Scientist: The target is the DUF7660 domain-containing protein from Nonomuraea glycinis: MDLVTDTERIVTREDLANFVAALAAAADSPEVDEWENNNLPRFLDGLSGWLYGMRGYFVNQGLNEPEQPSWKLVGEMLAAATLYE

The starting nanobody, numbered sequentially along its chain, is: QVQLQESGGGLVQPGGSLRLSCAASGTISRKSLLGWYRQAPGKERELVASIPSRLMRHYAESVEGRFTISRDNVKNTLYLQMNSLKPEDTAMYYCRDIDTDSWGQGTQVTVSS

Structure prediction before any mutation:
């Protein structure tokens, strides 16, 4: 059973809070085995690296980089931090 | 090197549905950044949908709410469920591994009455 669903449905601050709570529960469960960055230093490194590379992430897919953060973008960066190397 | 093969295209009436599949000959990891692109005659290739991970999906504005991207890492397959199809969705559809810039050969989708 997957504790964390995708970021597509994040619109409001409350949606983001619910997503982050699910992410925290996943970190304390066997689901964390899917994460490359499964401890605080690696997670923060992944987050930092993804933020530095964010333009390339969007542009390489053919997307526009967001001009301002949104609740959805915050959820996306946290999701990316679990896997980004 | 991943090799990609699309299938599932065809002729469909407006309002209809199609499901595209993209089979990979190599291993697709859960970190593979995969996507569907399309190219209409005389136009440049454009992103339709991407799925960077199990948790993240992106859609072109023109298809949001109508198309759904998914992947099955056990079957090594990327999917695009296309609902409420419109004539402007007519194009050759390609799957792509964005990290390696690997492309399939494409499958034609034609939406006309």
């Amino acid at each position: 059973m997957d504790l964390v669903t995708d970021t597509e449905r994040i619109v409001t601050r409350e949606d983001l809070a619910n997503f982050v709570a699910a992410l925290a529960a996943a970190a304390d469960s066997p689901e964390v085995d899917e994460w490359e960055n499964n401890n605080l230093p690696r997670f923060l490194d992944g987050l930092s690296g993804w933020l530095y590379g964010m333009r390339g992430y969007f542009v390489n897919q053919g997307l526009n980089e967001p001009e301002q953060p949104s609740w959805k973008l915050v959820g996306e960066m946290l999701a990316a931090a679990t896997l980004y190397e | 090197q991943v090799q990609l093969q699309e299938s599932g295209g065809g002729l469909v009436q407006p309002g209809g549905s199609l499901r595209l599949s993209c089979a990979a000959s190599g291993t697709i990891s859960r970190k593979s950044l995969l996507g569907w692109y399309r190219q209409a005659p005389g136009k440049e290739r454009e992103l339709v949908a991407s799925i960077p991970s199990r948790l993240m999906r992106h859609y072109a504005e023109s298809v949001e709410g109508r198309f759904t991207i998914s992947r099955d890492n056990v079957k090594n397959t990327l999917y695009l469920q296309m609902n409420s199809l419109k004539p402007e969705d007519t194009a050759m559809y390609y799957c792509r591994d964005i990290d390696t810039d690997s492309w399939g050969q494409g499958t034609q989708v034609t939406v006309s009455s």

All structures and outcomes here are computer predictions, with no experimental confirmation.

Do the binder swaps Lys31Glu, Ser53Met and Met56Tyr weaken or strengthen its predicted grip?

Colleague: They weaken it greatly, leaving no reliable pose. In the parent sequence, Lys31 in CDR1 forms salt bridges with target Glu36 and Glu85, which a glutamate would probably repel. In CDR2, Ser53 only grazes target Leu83, while Met56 rests against target Tyr57, Glu76, Ala79 and Ala80. No single swap can be blamed.

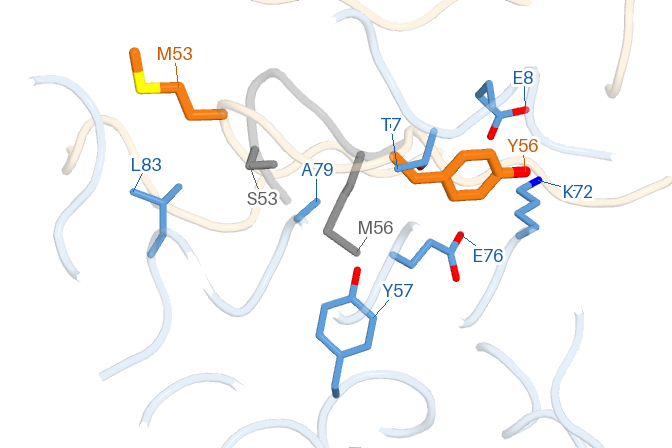
Met56Tyr and Ser53Met on the parent pose near target Tyr57, Glu76 and Leu83, with old side chains gray, new ones orange and target residues blue. These views use one predicted model apiece and draw its polar contacts as dashes; some don't hold up in repeat predictions, and the text doesn't count them.

Scientist: Do Arg30His, His58Ile and Arg96Asn weaken predicted binding?

Colleague: Yes, severely, and the pose becomes uncertain. Binder Arg30 pairs with target Glu36, His58 hydrogen-bonds to target Tyr57, and Arg96 in CDR3 reaches the backbone of target Asn60. The swaps put polar contacts at risk in all three loops.

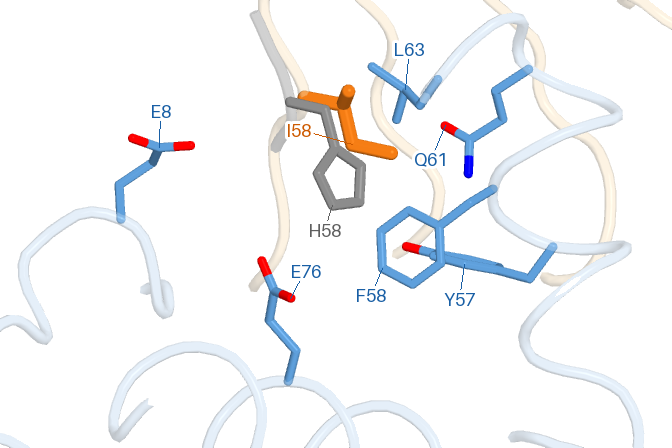
His58Ile on the parent pose, near target Tyr57 and Leu63.

Scientist: Does the Ser50Asn, Ser53Asp, Leu55Ile variant weaken or strengthen the modelled association?

Colleague: It weakens it sharply, with no dependable pose. Binder Ser50 hydrogen-bonds to target Gln61, and Leu55 lies against target Val4 and Ala79 while its backbone bonds to target Thr7. An aspartate may also be unwelcome on so acidic a target, though the effects can't be separated.

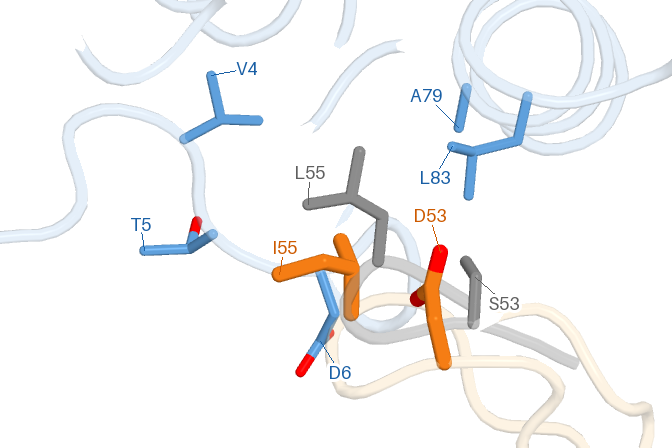
Leu55Ile and Ser53Asp on the parent pose, near target Val4, Ala79 and Leu83.

Scientist: Can Ser50Tyr alone out-bind the parent sequence in the predictions?

Colleague: No, it falls far short and finds no convincing pose. Serine's small hydroxyl side chain reaches target Gln61. Tyrosine has a hydroxyl too, but its ring probably needs more room than this spot offers.

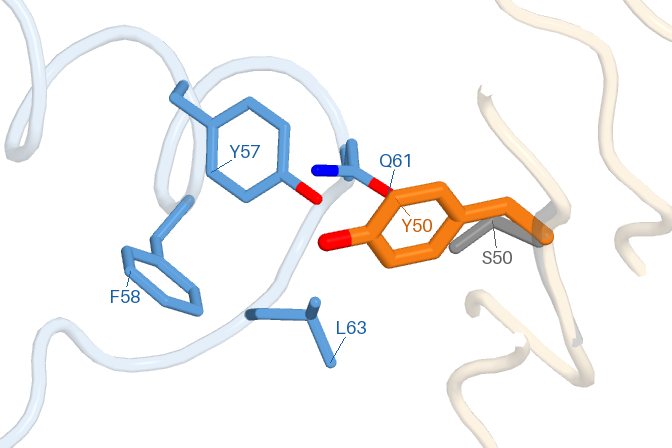
Ser50Tyr on the parent pose, near target Tyr57 and Gln61.

Scientist: Does His58Thr loosen or tighten the predicted grip?

Colleague: It loosens it drastically, and the binder can't be placed with confidence. Histidine both hydrogen-bonds to target Tyr57 and presses against that residue and Leu63. Threonine is polar, but likely too short to do both jobs.

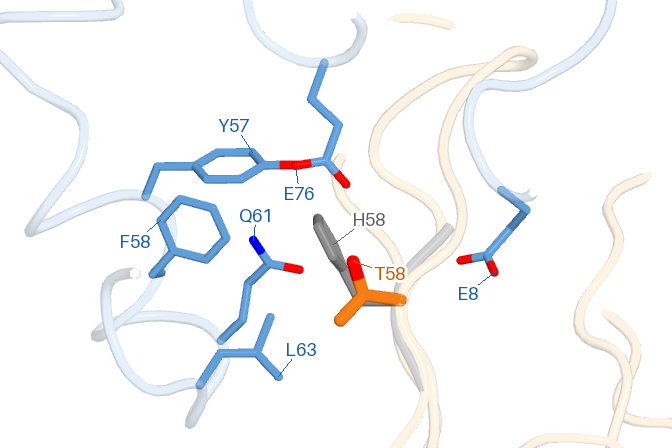
His58Thr on the parent pose, near target Tyr57 and Leu63.

Scientist: Do Lys31Ile, Leu55Asp and Arg57Tyr weaken computed binding?

Colleague: Yes, heavily, with no trustworthy pose. Binder Lys31 can no longer pair with target Glu36 and Glu85, nor binder Arg57 with target Asp6. A negative charge also replaces the leucine beside hydrophobic target Val4. Any of these could contribute.

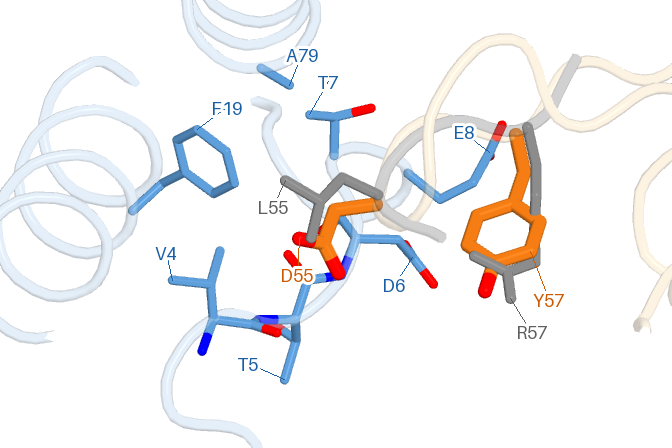
Leu55Asp and Arg57Tyr on the parent pose, near target Val4 and Asp6.

Scientist: Does Arg54Phe weaken or strengthen the predicted association?

Colleague: It weakens it greatly. This CDR2 arginine forms salt bridges with target Asp2, Glu31 and Glu34. Phenylalanine settles on target Ala80 and Leu83 instead, while binder Leu55 and Arg57 lose their packing against target Val4 and Asp6. The new hydrophobic contact apparently doesn't repay those losses.

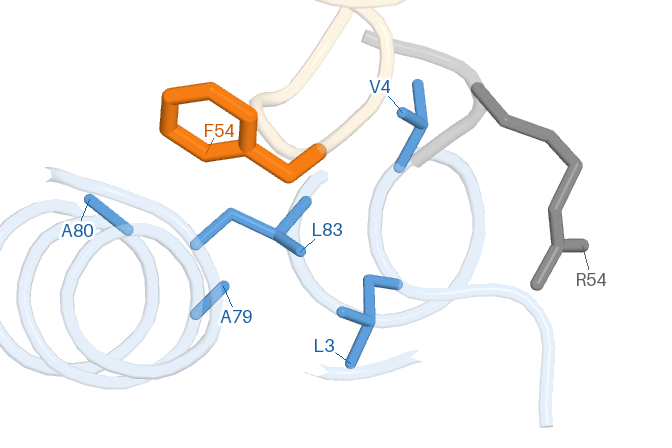
Arg54Phe, with the old binder laid onto the new pose, near target Val4, Ala80 and Leu83.

Scientist: Is Leu55Arg expected to out-bind the parent sequence?

Colleague: No, it falls well behind, without a credible pose. Positive charge might seem suited to an acidic target, but this leucine sits against target Val4 and Ala79, a nonpolar spot that probably accommodates charge poorly.

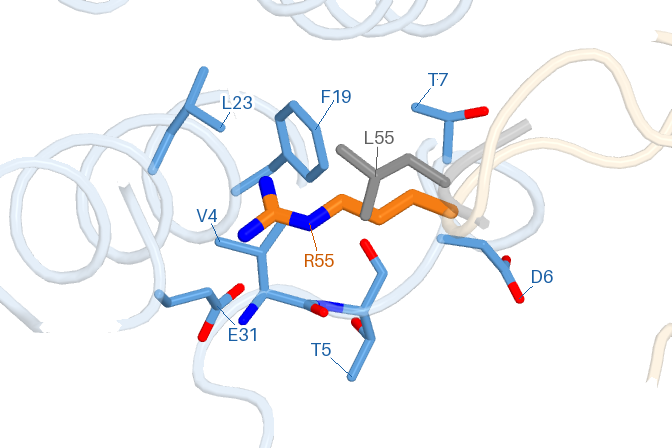
Leu55Arg on the parent pose, near target Val4, Phe19 and Leu23.

Scientist: What does Pro52Met do to the modelled grip?

Colleague: It leaves it essentially unchanged. Proline in CDR2 touches target Tyr57, and the longer methionine adds target Trp50 and Leu83. However, binder Lys31 loses its salt bridge to target Glu36, and Arg54 loses those to target Asp2 and Glu34. Gains and losses may cancel, and the parent sequence stays.

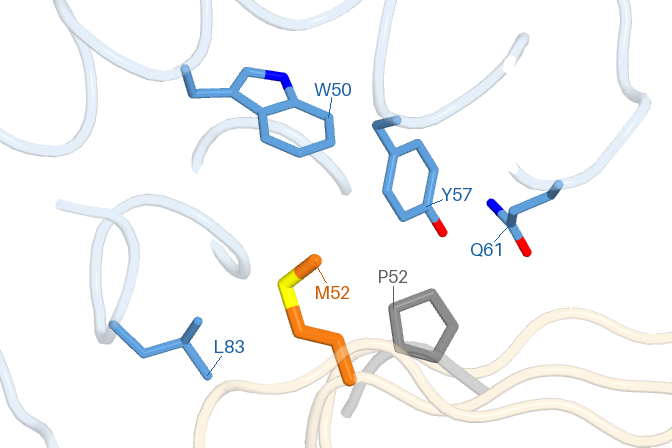
Pro52Met near target Trp50, Tyr57 and Leu83.

Scientist: Do Arg54Trp, Leu55Asn and His58Trp weaken predicted binding?

Colleague: No, it looks about the same, although the pose shifts. Binder Trp54 trades the arginine's salt bridges for packing on target Trp50, Tyr57, Ala79 and Ala80, plus a hydrogen bond to Glu76. Binder Asn55 makes no lasting contact, and Trp58 keeps target Leu63 but loses Tyr57. The large ring at 54 may compensate in this different arrangement. None of these swaps is kept.

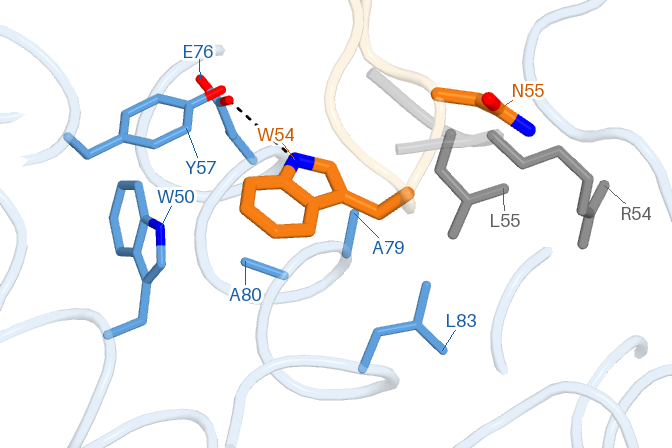
Arg54Trp and Leu55Asn, with the old binder laid onto the new pose, near target Trp50, Tyr57 and Glu76.

Scientist: Do Ser50Asp, Arg57Thr and Ile98Ala weaken or strengthen the computed association?

Colleague: They weaken it badly, and no clear pose emerges. The variant places an acid beside target Gln61, removes the charge that pairs with target Asp6, and trims the CDR3 isoleucine covering target Asn60 and Gln61. Each is a plausible cost.

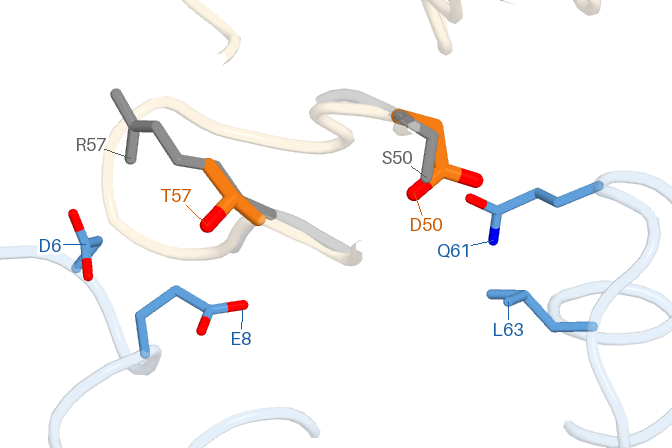
Arg57Thr and Ser50Asp on the parent pose, near target Asp6 and Gln61.

Scientist: Can Pro52Thr, Ser53Asn and Arg54Ser together beat the parent sequence's predicted binding?

Colleague: No, they fall far short, with the pose unresolved. Serine can't replace arginine's salt bridges to target Asp2, Glu31 and Glu34, or offer tryptophan's broad packing. Losing the proline against target Tyr57 may matter too.

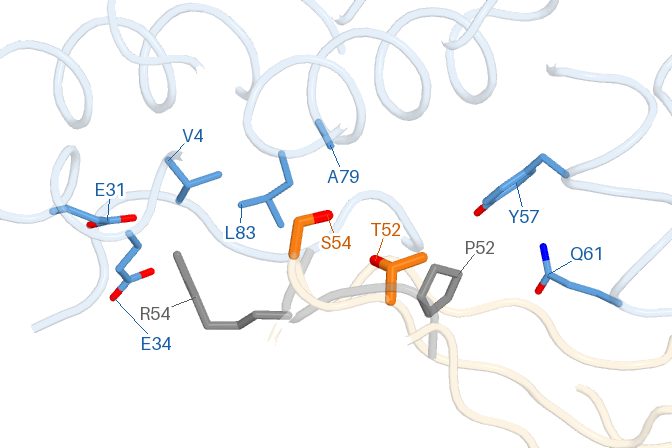
Arg54Ser and Pro52Thr on the parent pose, near target Glu31, Glu34 and Tyr57.

Scientist: Do Arg30Ala, Pro52Val and Ile98Leu loosen or tighten the predicted grip?

Colleague: They loosen it. Binder Ala30 gives up the arginine's hold on target Glu34 and Glu36, Val52 only brushes target Tyr57 and Leu83, and Leu98 keeps target Gln61 but loses Asn60. Contact thins at all three sites, which probably explains the decline.

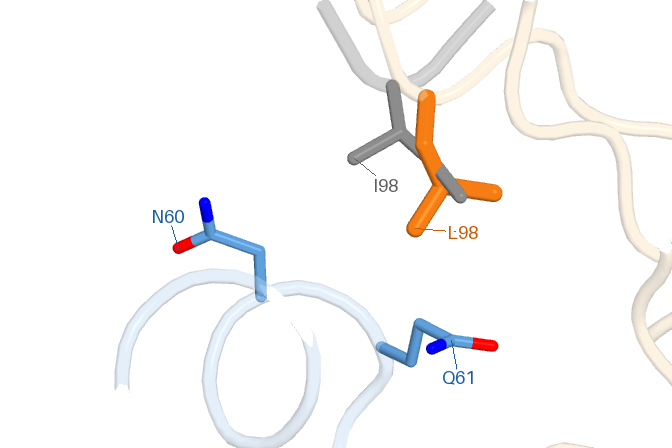
Ile98Leu near target Asn60 and Gln61.

Scientist: Do Leu33Val, Pro52Met and Met56Leu weaken modelled binding?

Colleague: No, they strengthen it, and this variant becomes the parent sequence. Binder Val33 in CDR1 keeps the leucine's contacts with target Tyr57 and Gln61. Met52 leaves target Tyr57 for Ala80, Leu83 and Tyr84, while Leu56 retains target Tyr57, Glu76 and Ala80 and exchanges Ala79 for Thr7. Binder His58 gains contacts with target Glu8 and Glu76, though Lys31 and Arg54 each lose a salt bridge. Pro52Met alone only ties, so the improvement seems to need one or both of its companions.

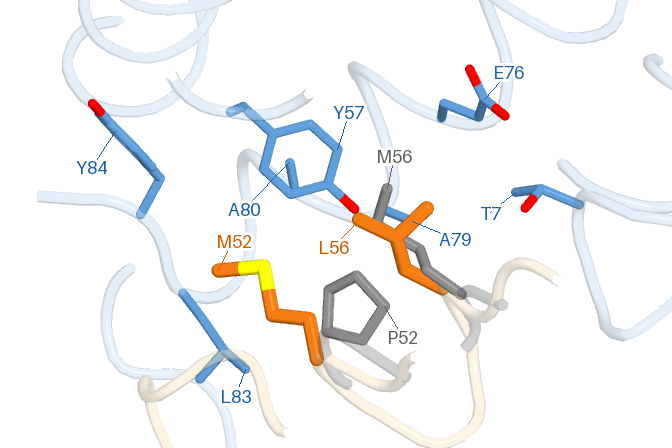
Met56Leu and Pro52Met near target Tyr57, Ala80, Leu83 and Tyr84.

Scientist: In this new parent sequence, does His58Thr weaken or strengthen the predicted association?

Colleague: It weakens it. Histidine here hydrogen-bonds to target Glu8 and Tyr57 and lies against Tyr57, Leu63 and Glu76. Threonine scarcely reaches any of them, again suggesting that it is too short.

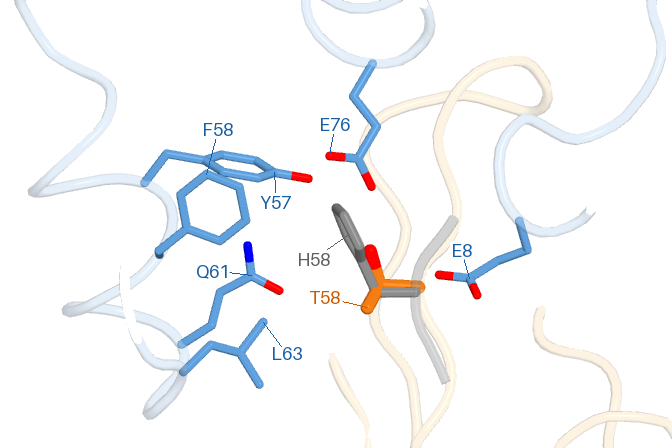
His58Thr near target Glu8, Tyr57, Leu63 and Glu76.

Scientist: Is Leu55Phe predicted to out-bind the parent sequence?

Colleague: Yes, by a wide margin, and it is carried forward. In the parent sequence, the leucine now packs only against target Phe19. Phenylalanine keeps that contact and adds target Thr5, Ala22, Leu23 and Ala26, so its larger ring appears to fill a mostly hydrophobic patch along a helix. Binder Arg30 also regains a hydrogen bond to the backbone of target Glu34.

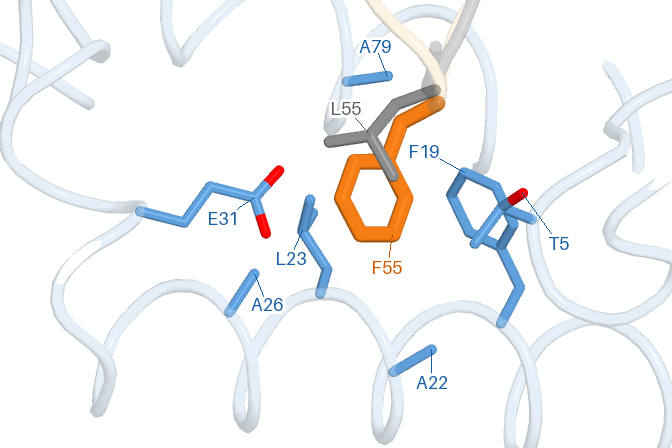
Leu55Phe near target Thr5, Phe19, Ala22, Leu23 and Ala26.

Scientist: Do Phe55Val, Leu56Asp and Arg57Phe loosen or tighten the computed grip?

Colleague: They loosen it dramatically, leaving no reliable pose. Valine offers far less surface to the patch around target Phe19, aspartate brings like charge toward target Glu76, and phenylalanine lacks the arginine side chain's ability to hydrogen-bond, where that residue now bonds to target Thr5. Their separate costs are unknown.

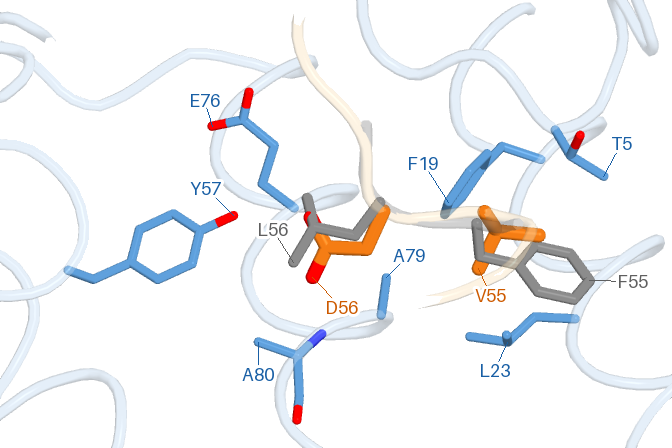
Phe55Val and Leu56Asp on the parent pose, near target Phe19, Leu23 and Glu76.

Scientist: Does Phe55Tyr weaken predicted binding?

Colleague: Yes, it does. Tyrosine hydrogen-bonds to target Glu31 and Trp35, but loses Phe19, Ala22 and Ala26, and binder Arg30 lets go of target Glu34. The hydroxyl seems to draw the ring toward polar partners at the expense of more useful hydrophobic packing.

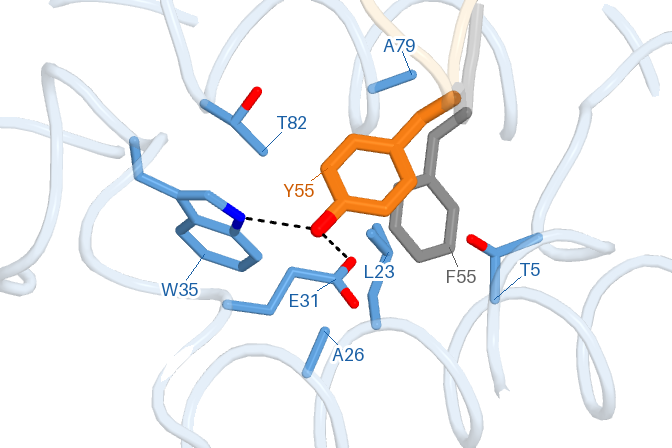
Phe55Tyr near target Leu23, Glu31 and Trp35.

Scientist: Do Met52Phe, Phe55Leu and Leu56Arg weaken or strengthen the modelled association?

Colleague: They weaken it greatly, and the pose is uncertain. Returning to leucine at 55 undoes a favorable swap. A rigid ring also replaces the flexible methionine against target Leu83 and Tyr84, and a charge replaces the leucine against target Tyr57 and Ala80. Either could add to the loss.

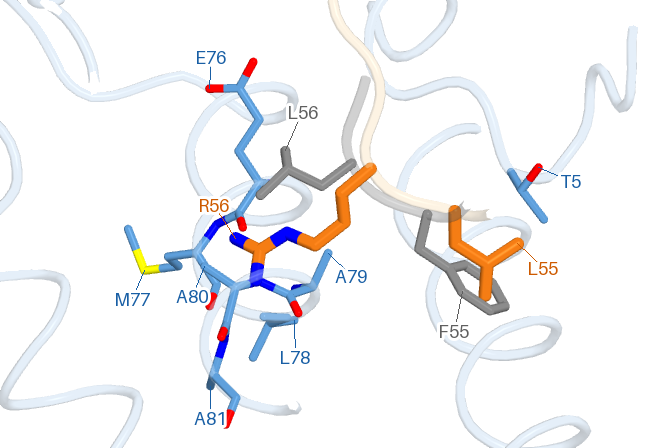
Phe55Leu and Leu56Arg on the parent pose, near target Thr5, Glu76 and Ala80.

Scientist: Which design comes out best overall?

Colleague: The one carrying Leu33Val, Pro52Met, Leu55Phe and Met56Leu. It is predicted to bind far better than the start, with a confidently modelled interface.

Its sequence is: QVQLQESGGGLVQPGGSLRLSCAASGTISRKSVLGWYRQAPGKERELVASIMSRFLRHYAESVEGRFTISRDNVKNTLYLQMNSLKPEDTAMYYCRDIDTDSWGQGTQVTVSS

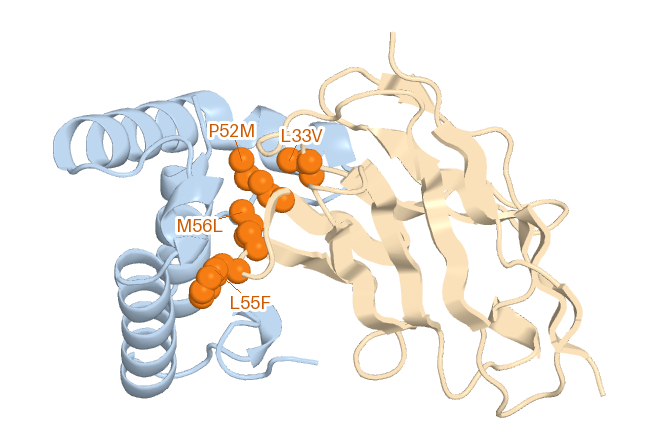
The final complex, with the target pale blue, the binder pale orange and side chains that differ from the start as orange spheres.

Scientist: So what does this target want from a binder?

Colleague: The predictions favor a hydrophobic CDR2 center with charged and polar contacts around it. The clearest gain is phenylalanine at binder position 55, against target Phe19, Ala22, Leu23 and Ala26. Met52 and Leu56 cover the target surface around Ala80, and Val33 meets target Tyr57 and Gln61, though these three are supported only as a group.

They also favor keeping binder Arg30, Lys31 and Arg54 positive, facing target Glu36, Glu85, Asp2 and Glu31, although only position 54 is tested alone, and a tryptophan there ties in a shifted pose alongside other swaps. A small serine at 50 suits target Gln61, and histidine at 58 suits target Tyr57 and Leu63. Binder Arg57 bonds to target Thr5, while Tyr37, Leu47, Arg96 and Ile98 hold the target stretch from Asn60 to Leu63.

The single swaps argue against tyrosine at 50, phenylalanine at 54, arginine or tyrosine at 55, and threonine at 58. Every variant that adds an acidic residue also fares far worse in the predictions, though always alongside other swaps.